How can a small helical protein grip a surface that offers mostly charges, small polar groups and exposed backbone? This site on gamma-glutamylcyclotransferase from Sphingomonadales mixes arginines with glutamates, and any polar group a binder buries there needs a partner to replace water.

Target sequence: MQGASDTMIVCLGWGSLIWSPRSLPNDGEWRGDGPRLPIEFARVASDQRLTLVIHENSPPVTVLWTRMTSSSLDEAVEALAVREGCSRESIGFWSEAHSSAHPKIREIENWAKDRELESVVWTALRPGFPGKRGTPITCREALDHLSGLEGNQRAVAEKYVRKAPVQTATPYRAEIERAFGWTPI

Starting minibinder, 66 residues: SSYADLSDDELRALLRAIRRLAKAARDDPRARRAIFKLLSEIRRSVGGERQEMVMDLIDEIETDFN

Structure prediction before any mutation:
Amino acid sequence: MQGASDTMIVCLGWGSLIWSPRSLPNDGEWRGDGPRLPIEFARVASDQRLTLVIHENSPPVTVLWTRMTSSSLDEAVEALAVREGCSRESIGFWSEAHSSAHPKIREIENWAKDRELESVVWTALRPGFPGKRGTPITCREALDHLSGLEGNQRAVAEKYVRKAPVQTATPYRAEIERAFGWTPI
Amino acid sequence: SSYADLSDDELRALLRAIRRLAKAARDDPRARRAIFKLLSEIRRSVGGERQEMVMDLIDEIETDFN
Repeated sequence: MQGASDTMIVCLGWGSLIWSPRSLPNDGEWRGDGPRLPIEFARVASDQRLTLVIHENSPPVTVLWTRMTSSSLDEAVEALAVREGCSRESIGFWSEAHSSAHPKIREIENWAKDRELESVVWTALRPGFPGKRGTPITCREALDHLSGLEGNQRAVAEKYVRKAPVQTATPYRAEIERAFGWTPI
Repeated sequence: SSYADLSDDELRALLRAIRRLAKAARDDPRARRAIFKLLSEIRRSVGGERQEMVMDLIDEIETDFN
């Protein structure tokens, strides 16, 4: 049960937060009418999955959102960092009083104000290959990377792509589906 | 603790040591949180391109559950 709070803190989602929230303290529902953000399969994770991140040059998609049950923005930021296994430096946040310097803060702010939300958090991991963060992976690089995976790494990477929400219809996803048959599940 | 007084070489050496600690603590969530807190403190204490140097290490050792 969510605690008695006058604060509405929202977490955005476009990847595994939706099908595998783990420790994320949310209300159990993901709504599909979030902001439009440029999301793309532009990051290779340490376990070799090709994962979704914000990338400013990608066409926008409508992302999802959930209500956090955290008592404060700071608590929500920490909870998301714990679930993601990342530094708080990789967590984006917005409120009227405090906001992070991560990309697309203006678009998220506009969406939140239109919905009369008080706070928003999101995962702001940077694009790129391990050791080359900040430079997004091209579509050819993404396809070559997936083509080279074998065994369990390939199975885990396939699951991630296929479980991504249907509404996360990115250009790379279309090419991955064409090349490997990894349609949504 | 003032990390701003480190030379570039000293900062690189510190970050290499932290990288080794992070690898050793890969499966220890509390140790990883402590390492991330240390890196965040270092990043906030340095300026300019040194912040990116620290952020690169943060990115390298982050576990991706997303």

All structures and outcomes here are computed rather than measured, with each effect drawn from a comparison of predicted interfaces. Every change is made in the binder, and each step starts from the best design so far, called the baseline.

Binder S40, in helix 2, hydrogen-bonds to target E89, and E52, in helix 3, pairs with target R126. If S40G and E52R were the only differences, would binding stay the same?

Prediction: Yes, about the same, so the baseline stays. G40 only grazes E89 and R52 has no steady partner, suggesting that neither original contact is essential.

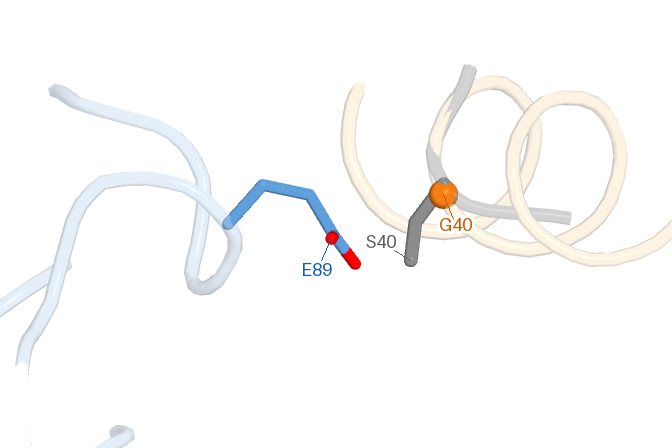
S40G beside target E89, with the old side chain gray, the new one orange and target residues blue. Throughout, dashed lines are the polar contacts of just the one model drawn; a bond that most other predictions lack is treated as absent in the text.

In helix 2, R32 brushes target G85 and S40 lies against target E89. Which binds more strongly, the baseline or R32K with S40M?

Prediction: The baseline. The variant cannot be placed with confidence, so contacts offer no explanation, though methionine may be too bulky beside E89.

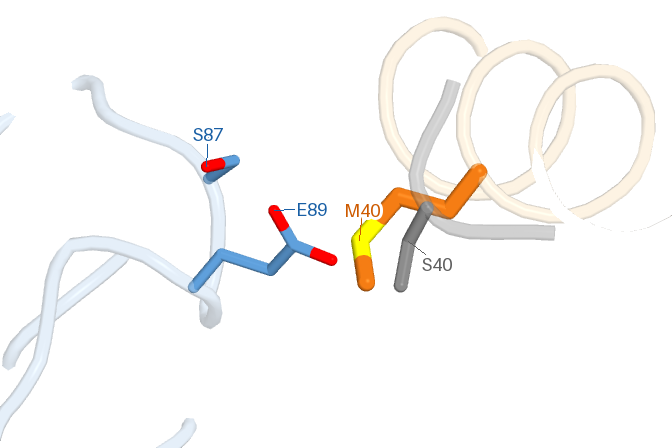
S40M near target S87 and E89.

In the binder's tail loop, T63 bonds backbone to backbone with target G85, while F65 rests on target R22, E84 and G85. Are T63V and F65R, with S40G beside target E89, a gain or a loss?

Prediction: Seemingly a gain, and all three enter the baseline. V63 and G40 make only light contact. R65 adds a backbone bond to target E84, which may outweigh its nearness to the like-charged R22, but no single change can be credited.

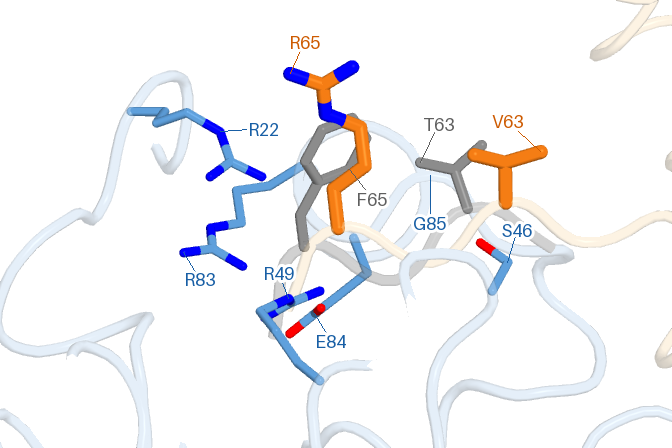
F65R and T63V among target R22, S46, R83, E84 and G85.

F36, in helix 2, covers target C86 and S87; D59, in helix 3, pairs with target R126 and touches R133. What verdict would you give F36N with D59Y?

Prediction: Very unfavourable; binding falls sharply. No reliable complex emerges, plausibly because a nonpolar contact and a salt bridge disappear together.

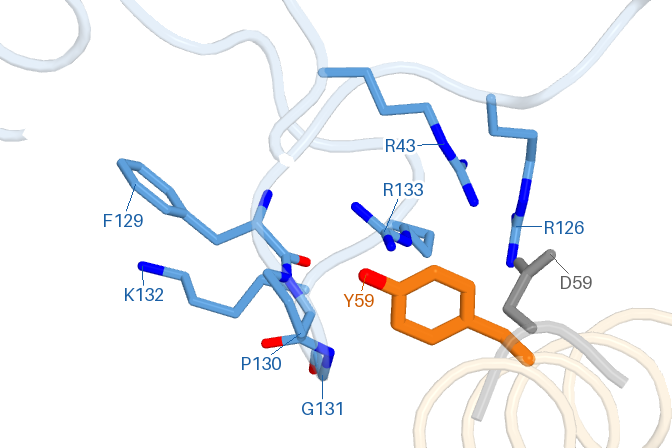
D59Y, laid onto the earlier design's pose, near target R126 and R133.

P29, in helix 2, has no steady target contact, and D56, in helix 3, forms a salt bridge with target R126. Do P29E and D56N favour or disfavour complex formation?

Prediction: They strongly favour it, and both are kept. N56 hydrogen-bonds to R126, and E29 skims target V82. Binder R33, V63 and D64 gain contacts with target A81, G85 and R133, respectively. Replacing proline may let the helix settle better, though that change is not tested alone.

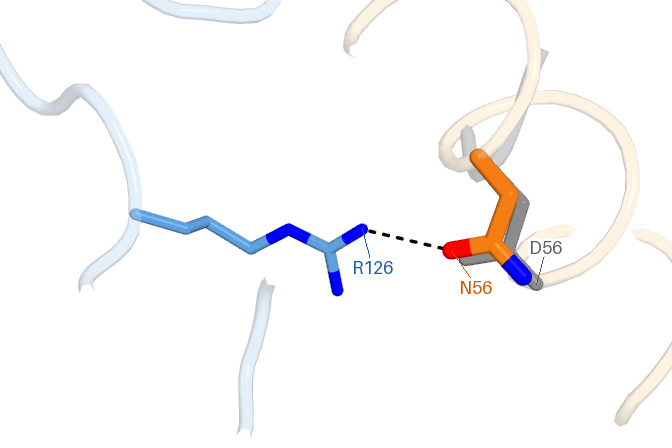
D56N beside target R126.

N56 hydrogen-bonds to target R126, while E62, in the tail, touches target C86 and bonds to S90 and the S87 backbone. Are N56D and E62Q likely to strengthen binding?

Prediction: No, they are probably neutral, and neither is kept. Q62 makes the same contacts as glutamate, and D56 restores the salt bridge. Charge seems to matter little at either position, unless the effects cancel.

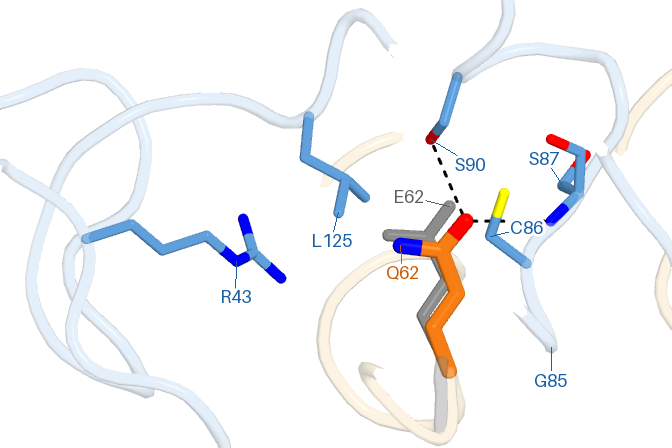
E62Q among target C86, S87 and S90.

E29 skims target V82, and F36 covers target C86 and S87. With only E29D and F36H changed, would binding stay the same?

Prediction: No, it would decrease greatly. D29 has no steady contact, and H36 keeps S87 but loses C86. The smaller, more polar ring probably suits cysteine poorly, and aspartate may also weaken the helix.

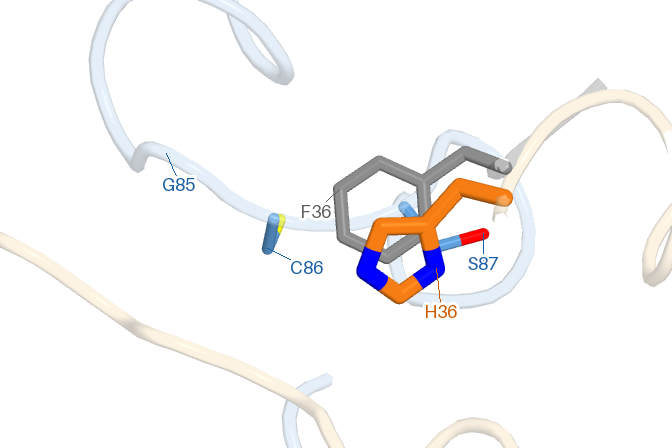
F36H beside target G85, C86 and S87.

In the tail, D64 pairs with target R43 and R133, and R65 lies along target R22, E84 and G85. Rank D64V with R65Q against the baseline: which binds more strongly?

Prediction: The baseline. V64 touches target S46 and D47, and Q65 hydrogen-bonds to E84. Binder E62 takes over the pairing with target R43, but apparently cannot make up for what is lost.

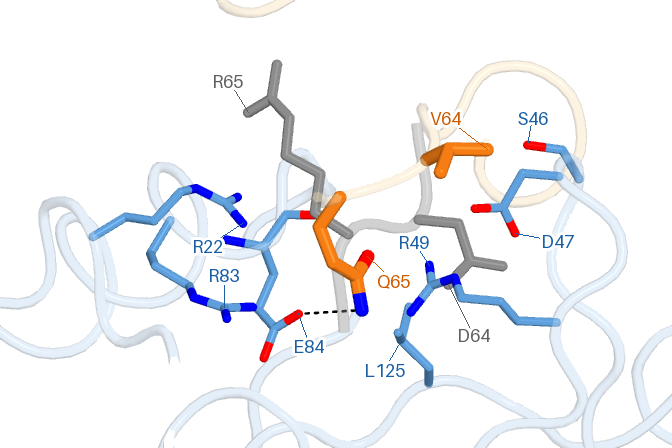
R65Q and D64V among target R22, S46, D47, R49 and E84.

V63 and R65 bond through their backbones to target G85 and E84, respectively. Is V63A with R65N a gain or a loss?

Prediction: Seemingly a wash, and the baseline stands. Both bonds survive, and the A63 backbone adds one to target S46. These positions seem to work largely through their main chain.

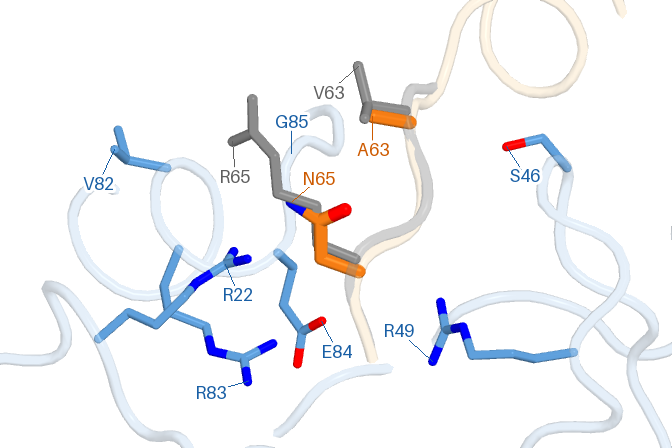
R65N and V63A near target S46, R83, E84 and G85.

R33, in helix 2, pairs with target E78 and bonds to the C86 backbone, while D59 pairs with target R126. What is your verdict on R33H with D59A?

Prediction: Very unfavourable, with no dependable binding arrangement. Histidine is shorter than arginine and mostly neutral, and alanine has no charge, so both helices probably lose an anchor.

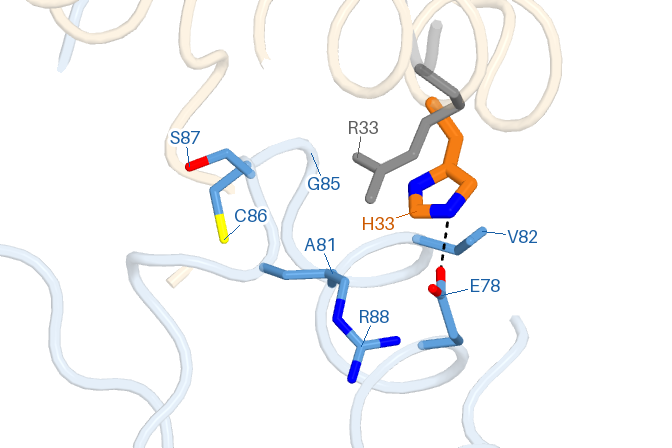
R33H near target E78, A81 and C86.

E62 contacts target C86, S87 and S90, and V63 bonds to the target G85 backbone. Is complex formation favoured or disfavoured by E62G with V63N?

Prediction: Disfavoured. N63 keeps the backbone bond, but G62 merely brushes G85, and binder R65 loses its packing against target R22 and E84. Glycine probably both removes useful contacts and loosens the tail.

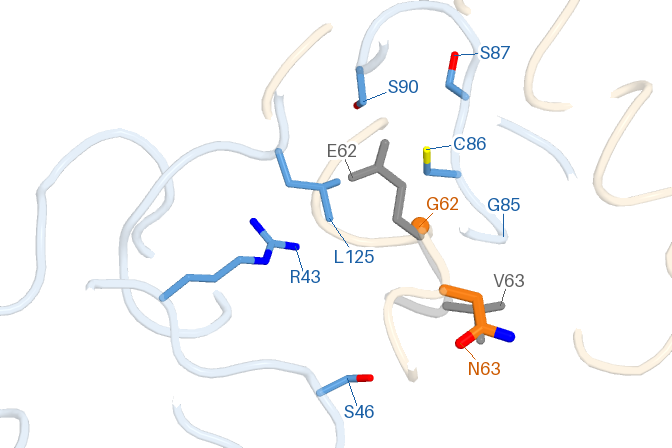
V63N and E62G beside target G85, C86, S87 and S90.

D59 pairs with target R126, and R65 rests on target R22, E84 and G85. Are D59A and R65K likely to strengthen binding?

Prediction: No, they probably weaken it. A59 touches only target R133, while K65 still meets E84 and G85. Since position 65 tolerates asparagine in an earlier step, the missing salt bridge is the likelier cause.

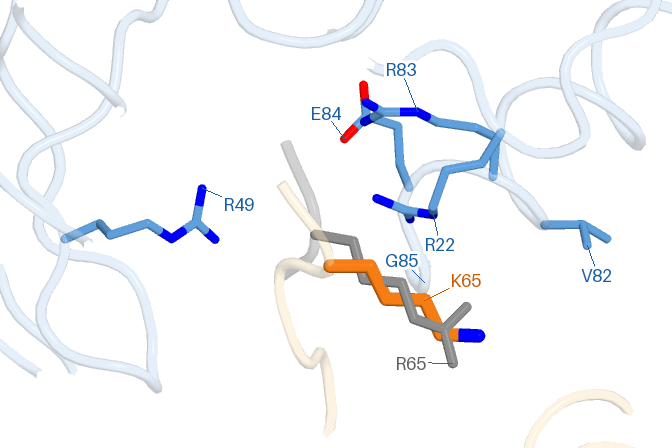
R65K among target R22, E84 and G85.

The binder's own R43, in helix 2, pairs with target E89, and E62 bonds to target S87 and S90. If R43Y and E62Q were the only differences, would binding stay the same?

Prediction: No, it would increase, and both join the baseline. Y43 lies against E89, while Q62 now bonds to the backbone of target E84 and G85 and touches C86 and L125. E62Q brings no gain alongside N56D, so the benefit may come from tyrosine or from the combination.

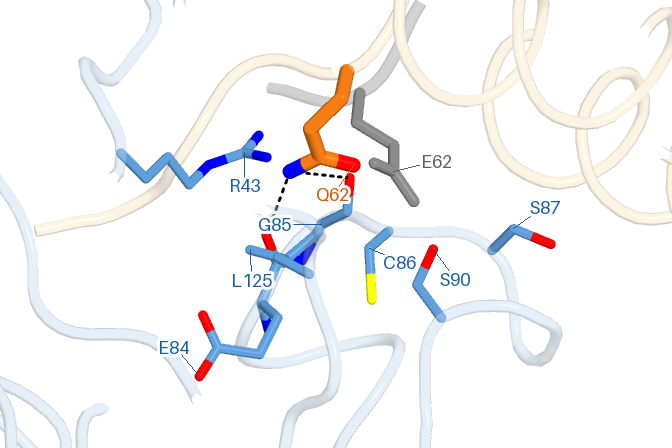
E62Q among target E84, G85, C86 and L125.

Along helix 2, R33 pairs with target E78, F36 covers target C86 and S87, and R44 pairs with target E89. Which binds more strongly, the baseline or a variant with R33S, F36M and R44L?

Prediction: The baseline, by far. The variant finds no convincing placement. Removing two salt bridges and a ring probably unseats this helix, though their shares cannot be separated.

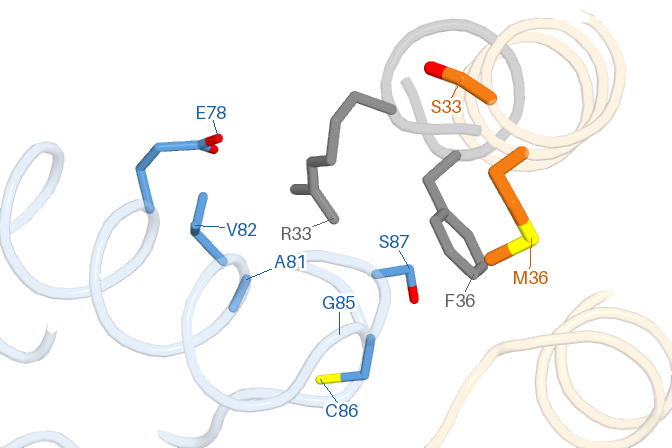
F36M and R33S near target E78, C86 and S87.

M55, in helix 3, touches target E89, while D64 pairs with target R43 and sits against A45. Is M55D with D64E a gain or a loss?

Prediction: Seemingly a large loss, leaving the binder's position uncertain. D55 may repel E89, and the longer E64 may fit poorly despite keeping its charge.

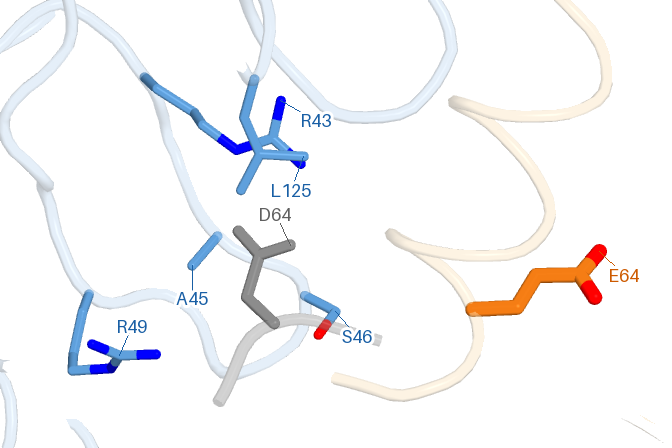
D64E, laid onto the earlier design's pose, near target R43, A45 and S46.

Binder Y43 lies against target E89, and D64 pairs with target R43. How would you judge Y43R with D64N?

Prediction: Very unfavourable; binding drops steeply. Binder R43 regains its bridge to E89, but N64 retains only its contact with target A45, and binder M55 leaves E89. Losing the charge at 64 probably matters, although undoing the tyrosine may contribute.

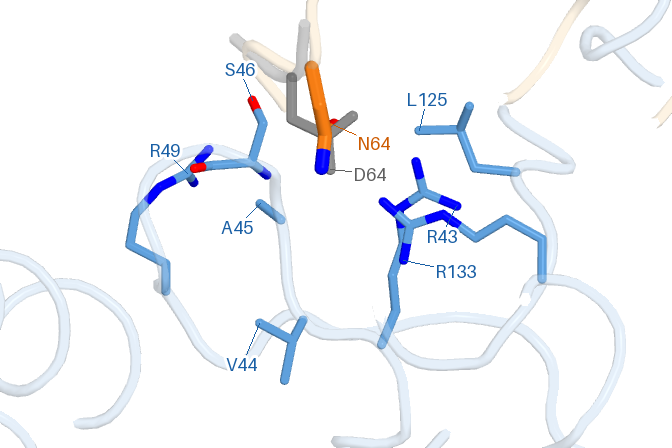
D64N beside target R43, A45 and S46.

F36 covers target C86 and S87, and G40 grazes target E89. Do F36L and G40S favour or disfavour complex formation?

Prediction: They disfavour it. S40 recovers its hydrogen bond to E89, but L36 reaches only C86. As serine and glycine look interchangeable in the first step, loss of the broad ring is the likelier cause.

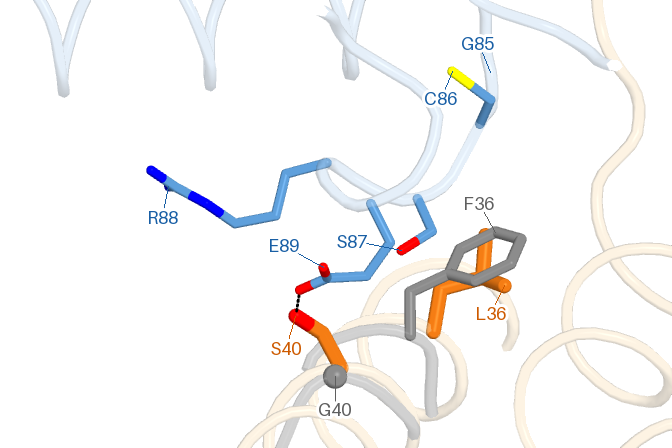
F36L and G40S beside target C86, S87 and E89.

R44 pairs with target E89, and the terminal N66 hydrogen-bonds to target R49 and, through its backbone, R83. Are R44K and N66Q likely to strengthen binding?

Prediction: No, they probably weaken it greatly. Q66 makes new contacts with target S16, T51, L52 and L125, but K44 scarcely reaches E89, and binder I58 loses it too. The looser hold on E89, the rearranged terminus or both may be responsible.

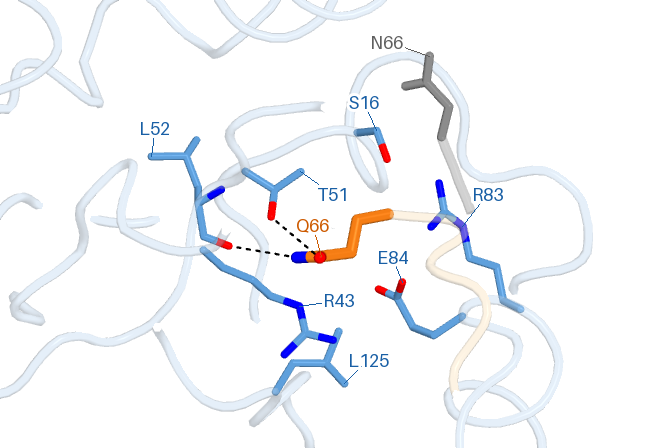
N66Q, with the old binder laid onto the new pose, near target S16, T51, L52 and L125.

The best design carries P29E, S40G, R43Y, D56N, E62Q, T63V and F65R. Its interface is confidently modelled, and it is predicted to bind far better than the start.

Final sequence: SSYADLSDDELRALLRAIRRLAKAARDDERARRAIFKLLGEIYRSVGGERQEMVMNLIDEIQVDRN

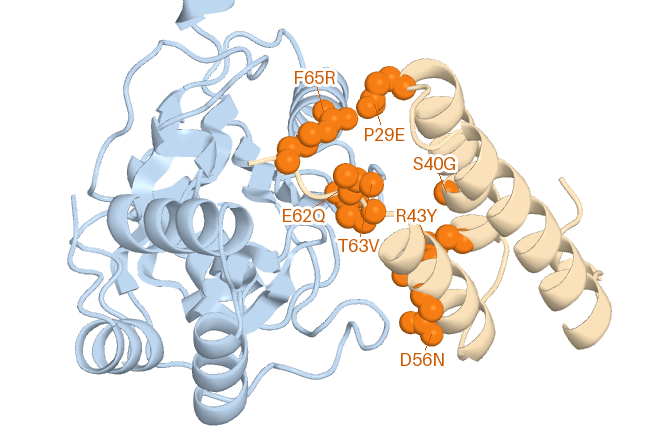
The final complex, with the target pale blue, the binder pale orange and side chains that differ from the start as orange spheres.

The predictions favour a binder that surrounds the target's E84 to E89 stretch and matches the charges on either side, although every lesson comes from combined changes. In helix 2, they favour arginine at 33 for target E78, phenylalanine at 36 over target C86 and S87, and tyrosine at 43 with arginine at 44 against target E89. Glutamate at 29 and a small residue at 40 accompany these. In helix 3, nonpolar M55 and I58 flank target E89, and aspartate at 59 meets target R126.

In the tail, they favour glutamine or glutamate at 62, aspartate at 64 for target R43, and asparagine at 66 for target R49, with more freedom at 63 and 65. They argue against replacing the phenyl ring at 36, adding bulk at 40, putting an acid at 55 or glycine at 62, and removing the charges at 33, 59 or 64. Even swaps that keep the charge at 44 or 64 appear in designs predicted to bind far more weakly, so side-chain shape and reach deserve as much care as charge.